Changing a nanobody against a bacterial glutaredoxin

This site on a bacterial glutaredoxin mixes acidic, basic and hydrophobic side chains across helices, a strand and loops. A binder has to fit the nonpolar surface without leaving the nearby polar groups short of partners. Nothing here is tested at the bench: every structure and every effect on binding is a model's prediction.

Target sequence: MDSLILKNQITIFTTTYCPYCTFAKDFLTRNALPFVEIDVTGNTSFREDLVKKTGGRTTVPQIFIGETSIGGYDDLMALSKTNNFEKLLKNAGIMLKNPLD

Starting nanobody: QVQLQESGGGLVQAGGSLRLSCAKSGRSDDILNYGWFRQAPGKEREFVAAINVASGRTNYADSVKGRFTILRDKGMNTAYLQMNSLEPEDTAVYYCAAEAVTPDGRGGFQFWGQGTQVTVSS

Structure prediction before any mutation:
Amino acid sequence: MDSLILKNQITIFTTTYCPYCTFAKDFLTRNALPFVEIDVTGNTSFREDLVKKTGGRTTVPQIFIGETSIGGYDDLMALSKTNNFEKLLKNAGIMLKNPLD
Amino acid sequence: QVQLQESGGGLVQAGGSLRLSCAKSGRSDDILNYGWFRQAPGKEREFVAAINVASGRTNYADSVKGRFTILRDKGMNTAYLQMNSLEPEDTAVYYCAAEAVTPDGRGGFQFWGQGTQVTVSS
């Protein structure tokens, strides 16, 4: 788990046929925010570890900016409207090329 | 520094209710999540509930789903844990915690209160 969540990247954990996973990836892509996708379909043990790592979140997608657990798609969209989004990206060494607005 | 202080703990009979409060003070423009954790004697500290500040979304440990509710007062810098249908197994010291944006990019809950005792008698 920890070897996949790197301090200088966005990591998204997904499953197959997950509409909110697609929405999250589309948001990241259209804003030129590179990410690494980890498909956890059918991996019950890995999903249980992910629940522990996120402090109890049981759904997909699960999104990390650096080593910080952001939550899912709705959490990402809410965060993106705050000053904390750019702070998290900067702390992860990720430069936001254009304003999200 | 962010400082957290819990209150509202006490002794209650099984089936009863308590509401815990967590007052935040100090500088804190960068809080991402508030959480509640608990630790019973001889056991590891365990997650109870969390609320995302930006989205308002909540998540709960399976053992408390349907019985506990985490709430946040946006204007008062206060988080709450409403605990209903309490059981003797809920007896523990309850801790309020906060996760903030930090310059080192480290995740997780960095700020913790001193704890408040909840005792559920049978």
């Amino acid at each position: 788990m920890d070897s996949l969540i790197l301090k200088n990247q966005i990591t998204i954990f997904t499953t197959t046929y997950c509409p909110y996973c697609t929405f999250a990836k589309d948001f990241l892509t259209r804003n030129a925010l590179p990410f690494v996708e980890i498909d956890v379909t059918g991996n019950t043990s890995f999903r249980e570890d992910l629940v522990k790592k996120t402090g109890g979140r049981t759904t997909v997608p699960q999104i990390f900016i650096g080593e910080t657990s952001i939550g899912g798609y709705d959490d990402l969209m809410a965060l993106s409207k705050t000053n904390n989004f750019e702070k998290l990206l900067k702390n992860a060494g990720i430069m936001l090329k254009n304003p999200l607005d | 520094q962010v400082q957290l202080q819990e209150s509202g703990g006490g002794l209650v009979q099984a089936g009863g209710s308590l509401r815990l409060s967590c007052a935040k003070s100090g500088r804190s423009d960068d809080i991402l999540n508030y959480g509640w954790f608990r630790q019973a004697p001889g056991k590891e500290r365990e997650f109870v509930a969390a609320i995302n500040v930006a989205s308002g979304r909540t998540n709960y440990a399976d053992s408390v789903k349907g019985r506990f509710t985490i709430l946040r007062d946006k204007g008062m810098n206060t988080a709450y844990l409403q605990m209903n249908s309490l059981e003797p197994e809920d007896t523990a010291v309850y801790y309020c915690a906060a996760e903030a944006v930090t310059p080192d990019g480290r995740g997780g809950f960095q700020f913790w209160g001193q704890g408040t005792q909840v005792t559920v008698s049978s």

Residues are numbered sequentially along each chain, not by an antibody scheme. Changes are always to the binder, and each variant is compared with the parent sequence, the best design so far.

The change E99->Q, in CDR3, is predicted to be very harmful. Binder E99 only grazes target strand residues T68 and S69, yet with glutamine the model cannot place the nanobody reliably. The amide keeps the shape and removes the charge, but such faint contacts do not explain the loss.

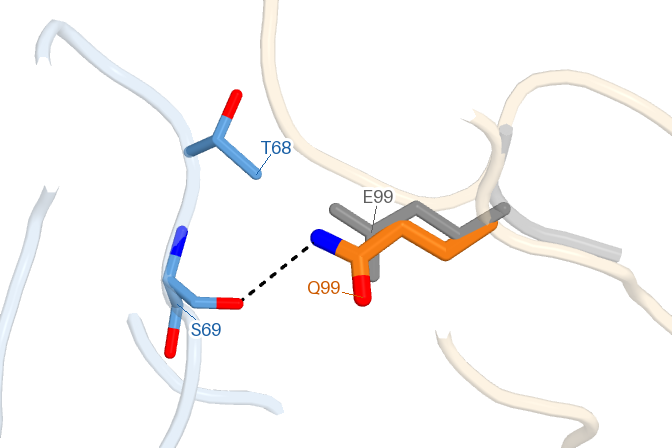
E99->Q beside target T68 and S69, with the old side chain gray, the new one orange and target residues blue. Only one of the repeated predictions is pictured each time, with dashes for its possible hydrogen bonds; the text goes by what most predictions agree on, which may be fewer bonds.

S55->L, in CDR2, is strongly disfavored by the calculation. The serine rests against target helix residue D75 and hydrogen-bonds to it. Leucine is bulkier and cannot donate that bond, which may be why no dependable binding mode emerges.

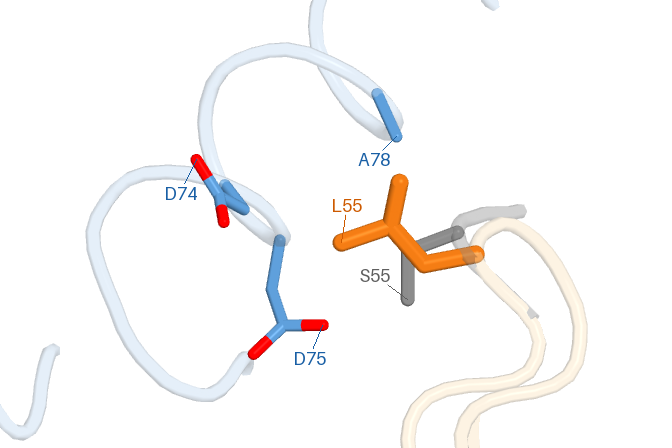
S55->L near target D74, D75 and A78.

A variant combining N52->I and A54->Q, both in CDR2, underperforms badly in silico. Binder N52 lies at the fringe of target R57, I70 and D75, while binder A54 sits against target A78. The variant's placement is uncertain. Lost polarity at 52 or added length at 54 could be responsible.

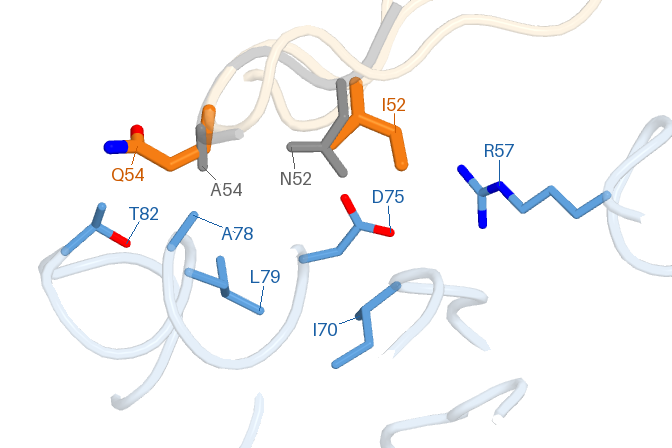
N52->I and A54->Q with target R57, I70, D75, A78, L79 and T82.

I31->Y, in CDR1, is predicted to do great harm. The isoleucine merely brushes target N84, and the tyrosine variant has no trustworthy docked structure. A large ring might disturb the loop, but the contacts offer no clear cause.

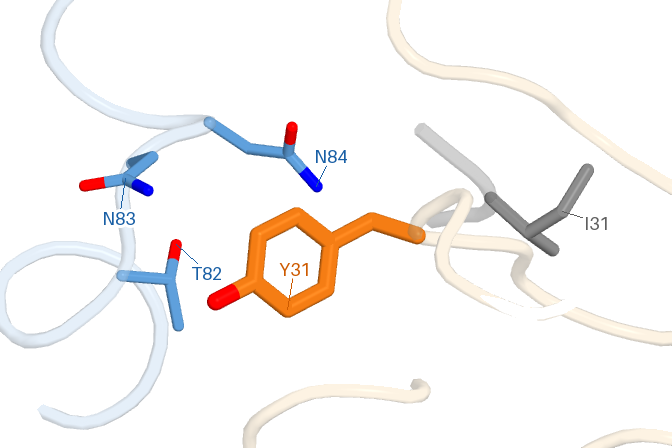
I31->Y, overlaid on the parent's pose, near target T82, N83 and N84.

The calculation heavily disfavors L32->D, also in CDR1. Leucine nestles against target helix residues N84 and L88, whereas aspartate leaves the complex poorly defined. A short, charged side chain probably cannot replace that nonpolar contact.

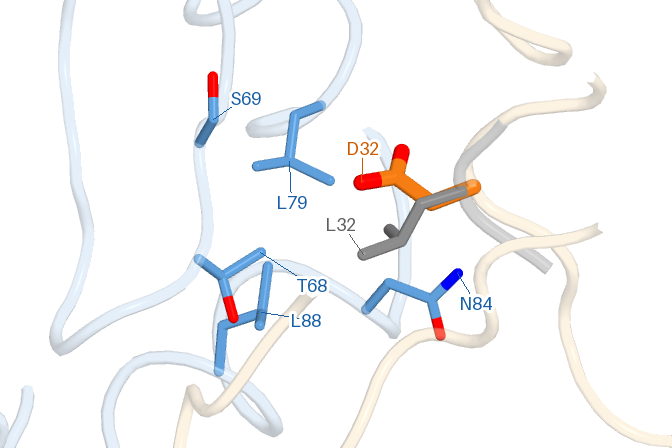
L32->D, overlaid on the parent's pose, among target T68, S69, L79, N84 and L88.

T102->F, in CDR3, is predicted to be harmless, with no real gain. Both residues hydrogen-bond to target N91 through their backbone, which may explain the tolerance. Binder G105 gains a backbone-to-backbone hydrogen bond with target E67, but the parent sequence stays.

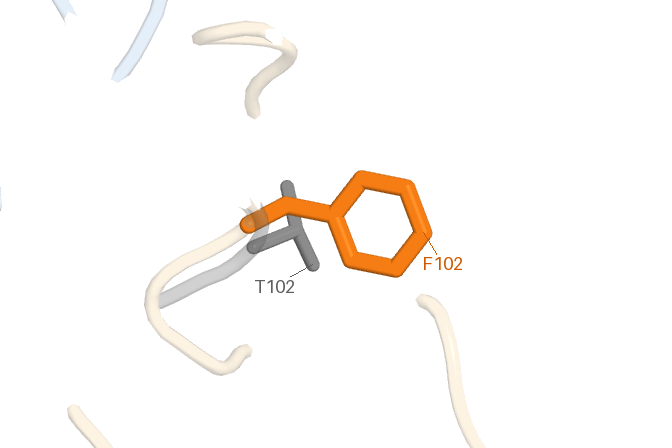
T102->F, with no target residue close enough to be drawn.

Together, S55->R in CDR2 and R106->Y in CDR3 underperform by a wide margin in silico. The model finds no convincing arrangement for the complex. Arginine could in principle pair with target D75, but may be too long for the serine's place. Binder R106, which skims target E67 and T68, changes too, so the blame cannot be assigned.

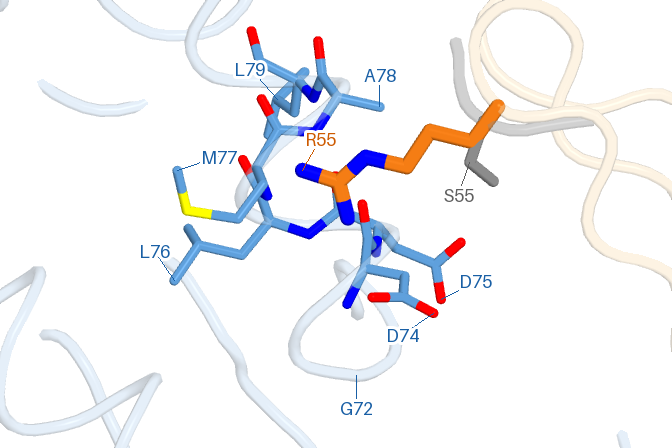
S55->R, overlaid on the parent's pose, near target D74, D75, A78 and L79.

Pairing N33->E in CDR1 with E99->Q in CDR3 is strongly favored by the calculation. At binder position 33, a hydrogen bond to target R57 becomes a salt bridge, and binder Q99 now hydrogen-bonds to the backbone of target S69. Binder N52 settles against target D75, while binder N59 loses its hydrogen bond to the backbone of target G55.

E99->Q fared badly alone, so its effect depends on context. The pair keeps the net charge and may move the acid to a better spot, facing an arginine, although N33->E is never tried alone. Both changes enter the parent sequence.

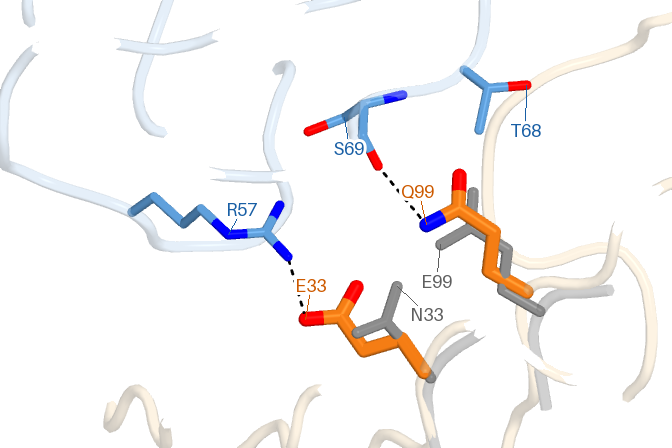
N33->E and E99->Q with target R57, T68 and S69.

N59->Y, in CDR2, is predicted to be helpful. The asparagine lies against target R57, and tyrosine extends that contact to target G56. A flat ring plausibly suits the exposed backbone of a glycine and the long side chain of an arginine. The binder's own R57 loses its salt bridge with target D75, yet the variant becomes the parent sequence.

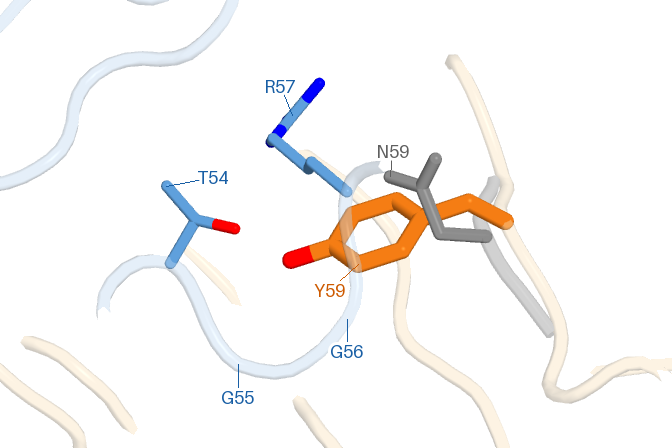
N59->Y beside target T54, G55, G56 and R57.

The CDR3 changes V101->L and G107->A are together predicted to be severely harmful. Binder V101 fits against target N84, K87 and L88, and binder G107 hardly reaches target E67 and T68. With both enlarged, the model is unsure where the nanobody sits. Either change could crowd the loop.

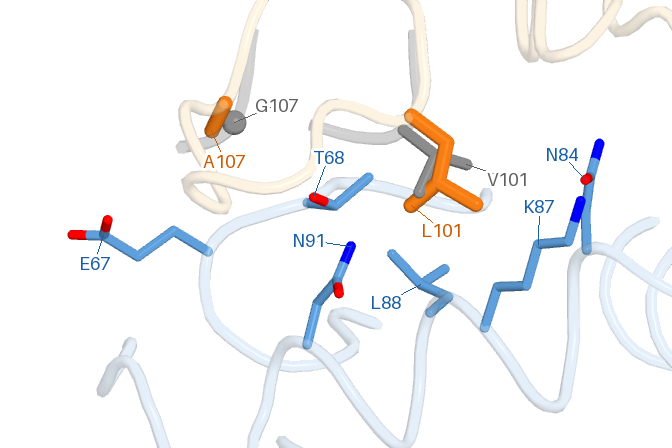
V101->L and G107->A with target E67, T68, N84, K87, L88 and N91.

G105->R, in CDR3, underperforms in silico. Glycine makes only glancing contact with target E67 and T68. Arginine hydrogen-bonds to target N8 and to the backbone of target N91, and leans on that residue too. These added contacts do not account for the decline, which may reflect the loss of glycine's backbone freedom.

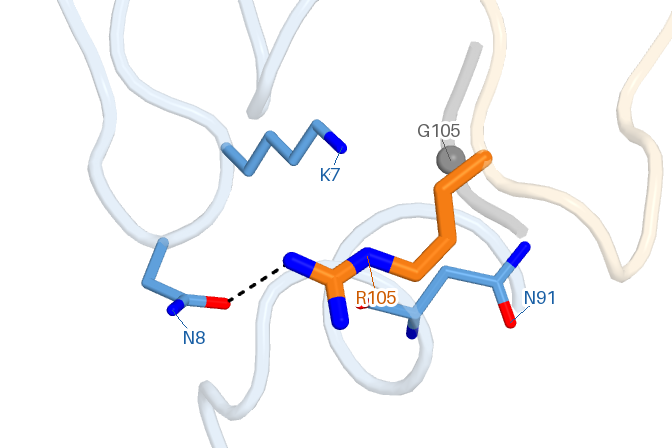
G105->R near target K7, N8 and N91.

The calculation strongly disfavors G107->S, in the same loop. Serine presses against target E67, which glycine scarcely meets. Closer contact brings no benefit, suggesting that this position needs glycine's flexibility or small size. That would also fit the earlier result with alanine.

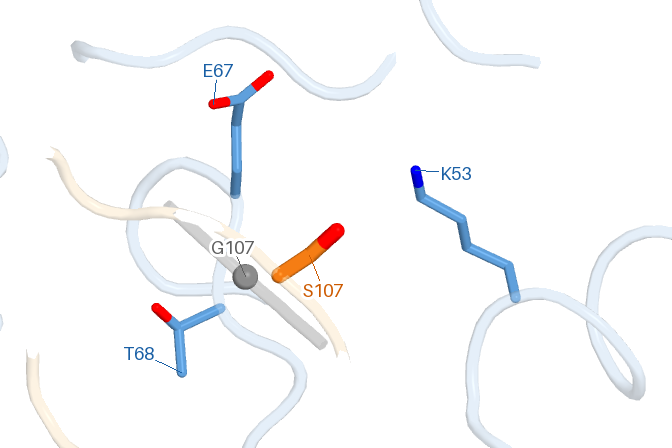
G107->S near target K53, E67 and T68.

R106->Y on its own is predicted to be highly harmful. Arginine and tyrosine both stay at the edge of target E67 and T68, so direct contacts explain little. The positive charge may offer longer-range attraction to target E67, or arginine may support the shape of CDR3.

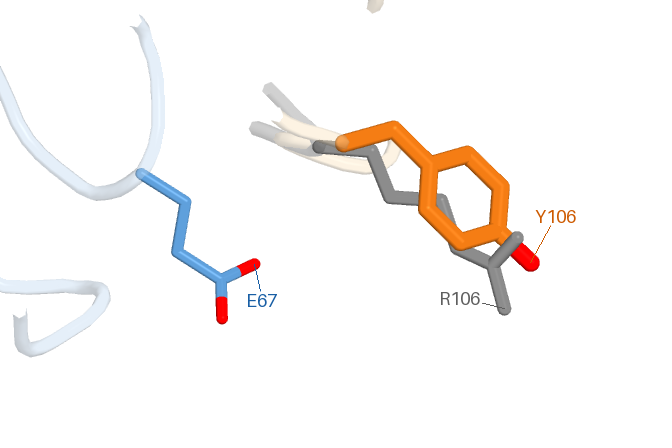
R106->Y beside target E67.

L32->F underperforms sharply in silico. Leucine's fit against target N84 and L88 gives way to a complex the model cannot settle. Since aspartate also fared badly, this CDR1 position seems to need the right size and shape as well as a nonpolar side chain.

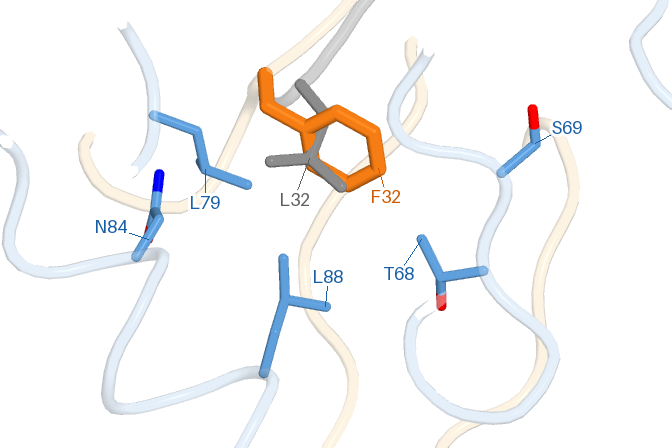
L32->F among target T68, S69, L79, N84 and L88.

A54->P, in CDR2, is predicted to be harmless but no improvement. Proline keeps alanine's contact with target A78 and adds target L79, while binder L32 loses its hold on target N84. The gain and loss may cancel, and alanine is retained.

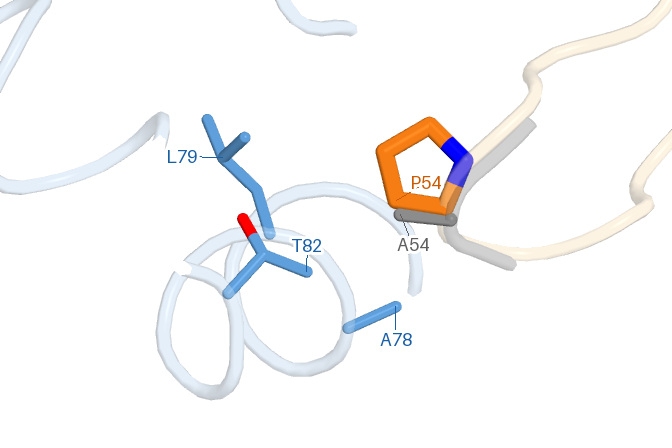
A54->P with target A78, L79 and T82.

T102->L, in CDR3, outperforms the parent sequence in silico and is carried forward. The backbone hydrogen bond to target N91 persists, and no new contact explains the gain. Phenylalanine was neutral here in an earlier parent, so hydrophobicity alone is a doubtful explanation. Leucine may simply suit the loop's conformation.

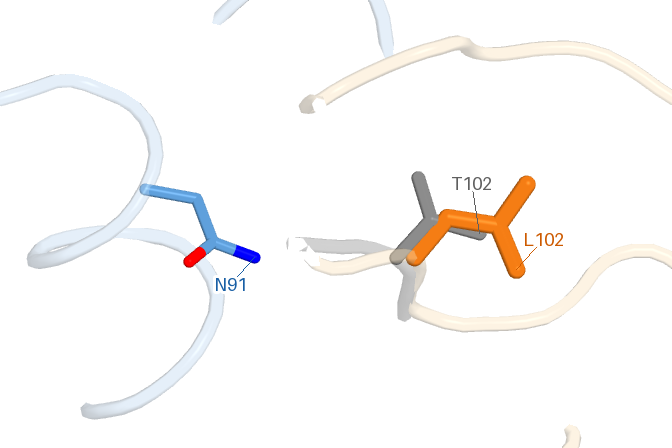
T102->L near target N91.

The best design overall carries N33->E, N59->Y, E99->Q and T102->L. The calculation favors it strongly over the start and models its interface with confidence.

Final nanobody: QVQLQESGGGLVQAGGSLRLSCAKSGRSDDILEYGWFRQAPGKEREFVAAINVASGRTYYADSVKGRFTILRDKGMNTAYLQMNSLEPEDTAVYYCAAQAVLPDGRGGFQFWGQGTQVTVSS

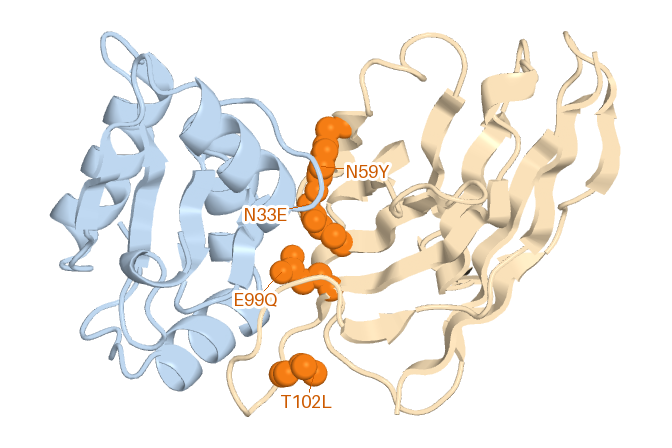
The final complex, with the target pale blue, the binder pale orange and side chains that differ from the start as orange spheres.

Against this target, the predictions favor an acid at binder position 33 facing target R57, together with a neutral amide at 99 for the backbone of target S69. They favor tyrosine at binder 59 over target G56 and R57, next to where framework F47 covers target G55 and G56. Along the target's helices, the preferred binder has L32 and V101 against N84 and L88, a compact residue at 54 against A78, and small, polar S55 and N52 at D75. Binder D30 and R57 form modelled salt bridges with target K87 and D74, respectively, though neither is varied. Binder position 102 holds target N91 through its backbone, with leucine the favored side chain.

The predictions argue against an acid or an aromatic ring at binder 32, tyrosine at 31, bulk at 55, and removing the charge at 99 on its own. They also favor leaving binder G105, R106 and G107 intact, however little those residues touch the target.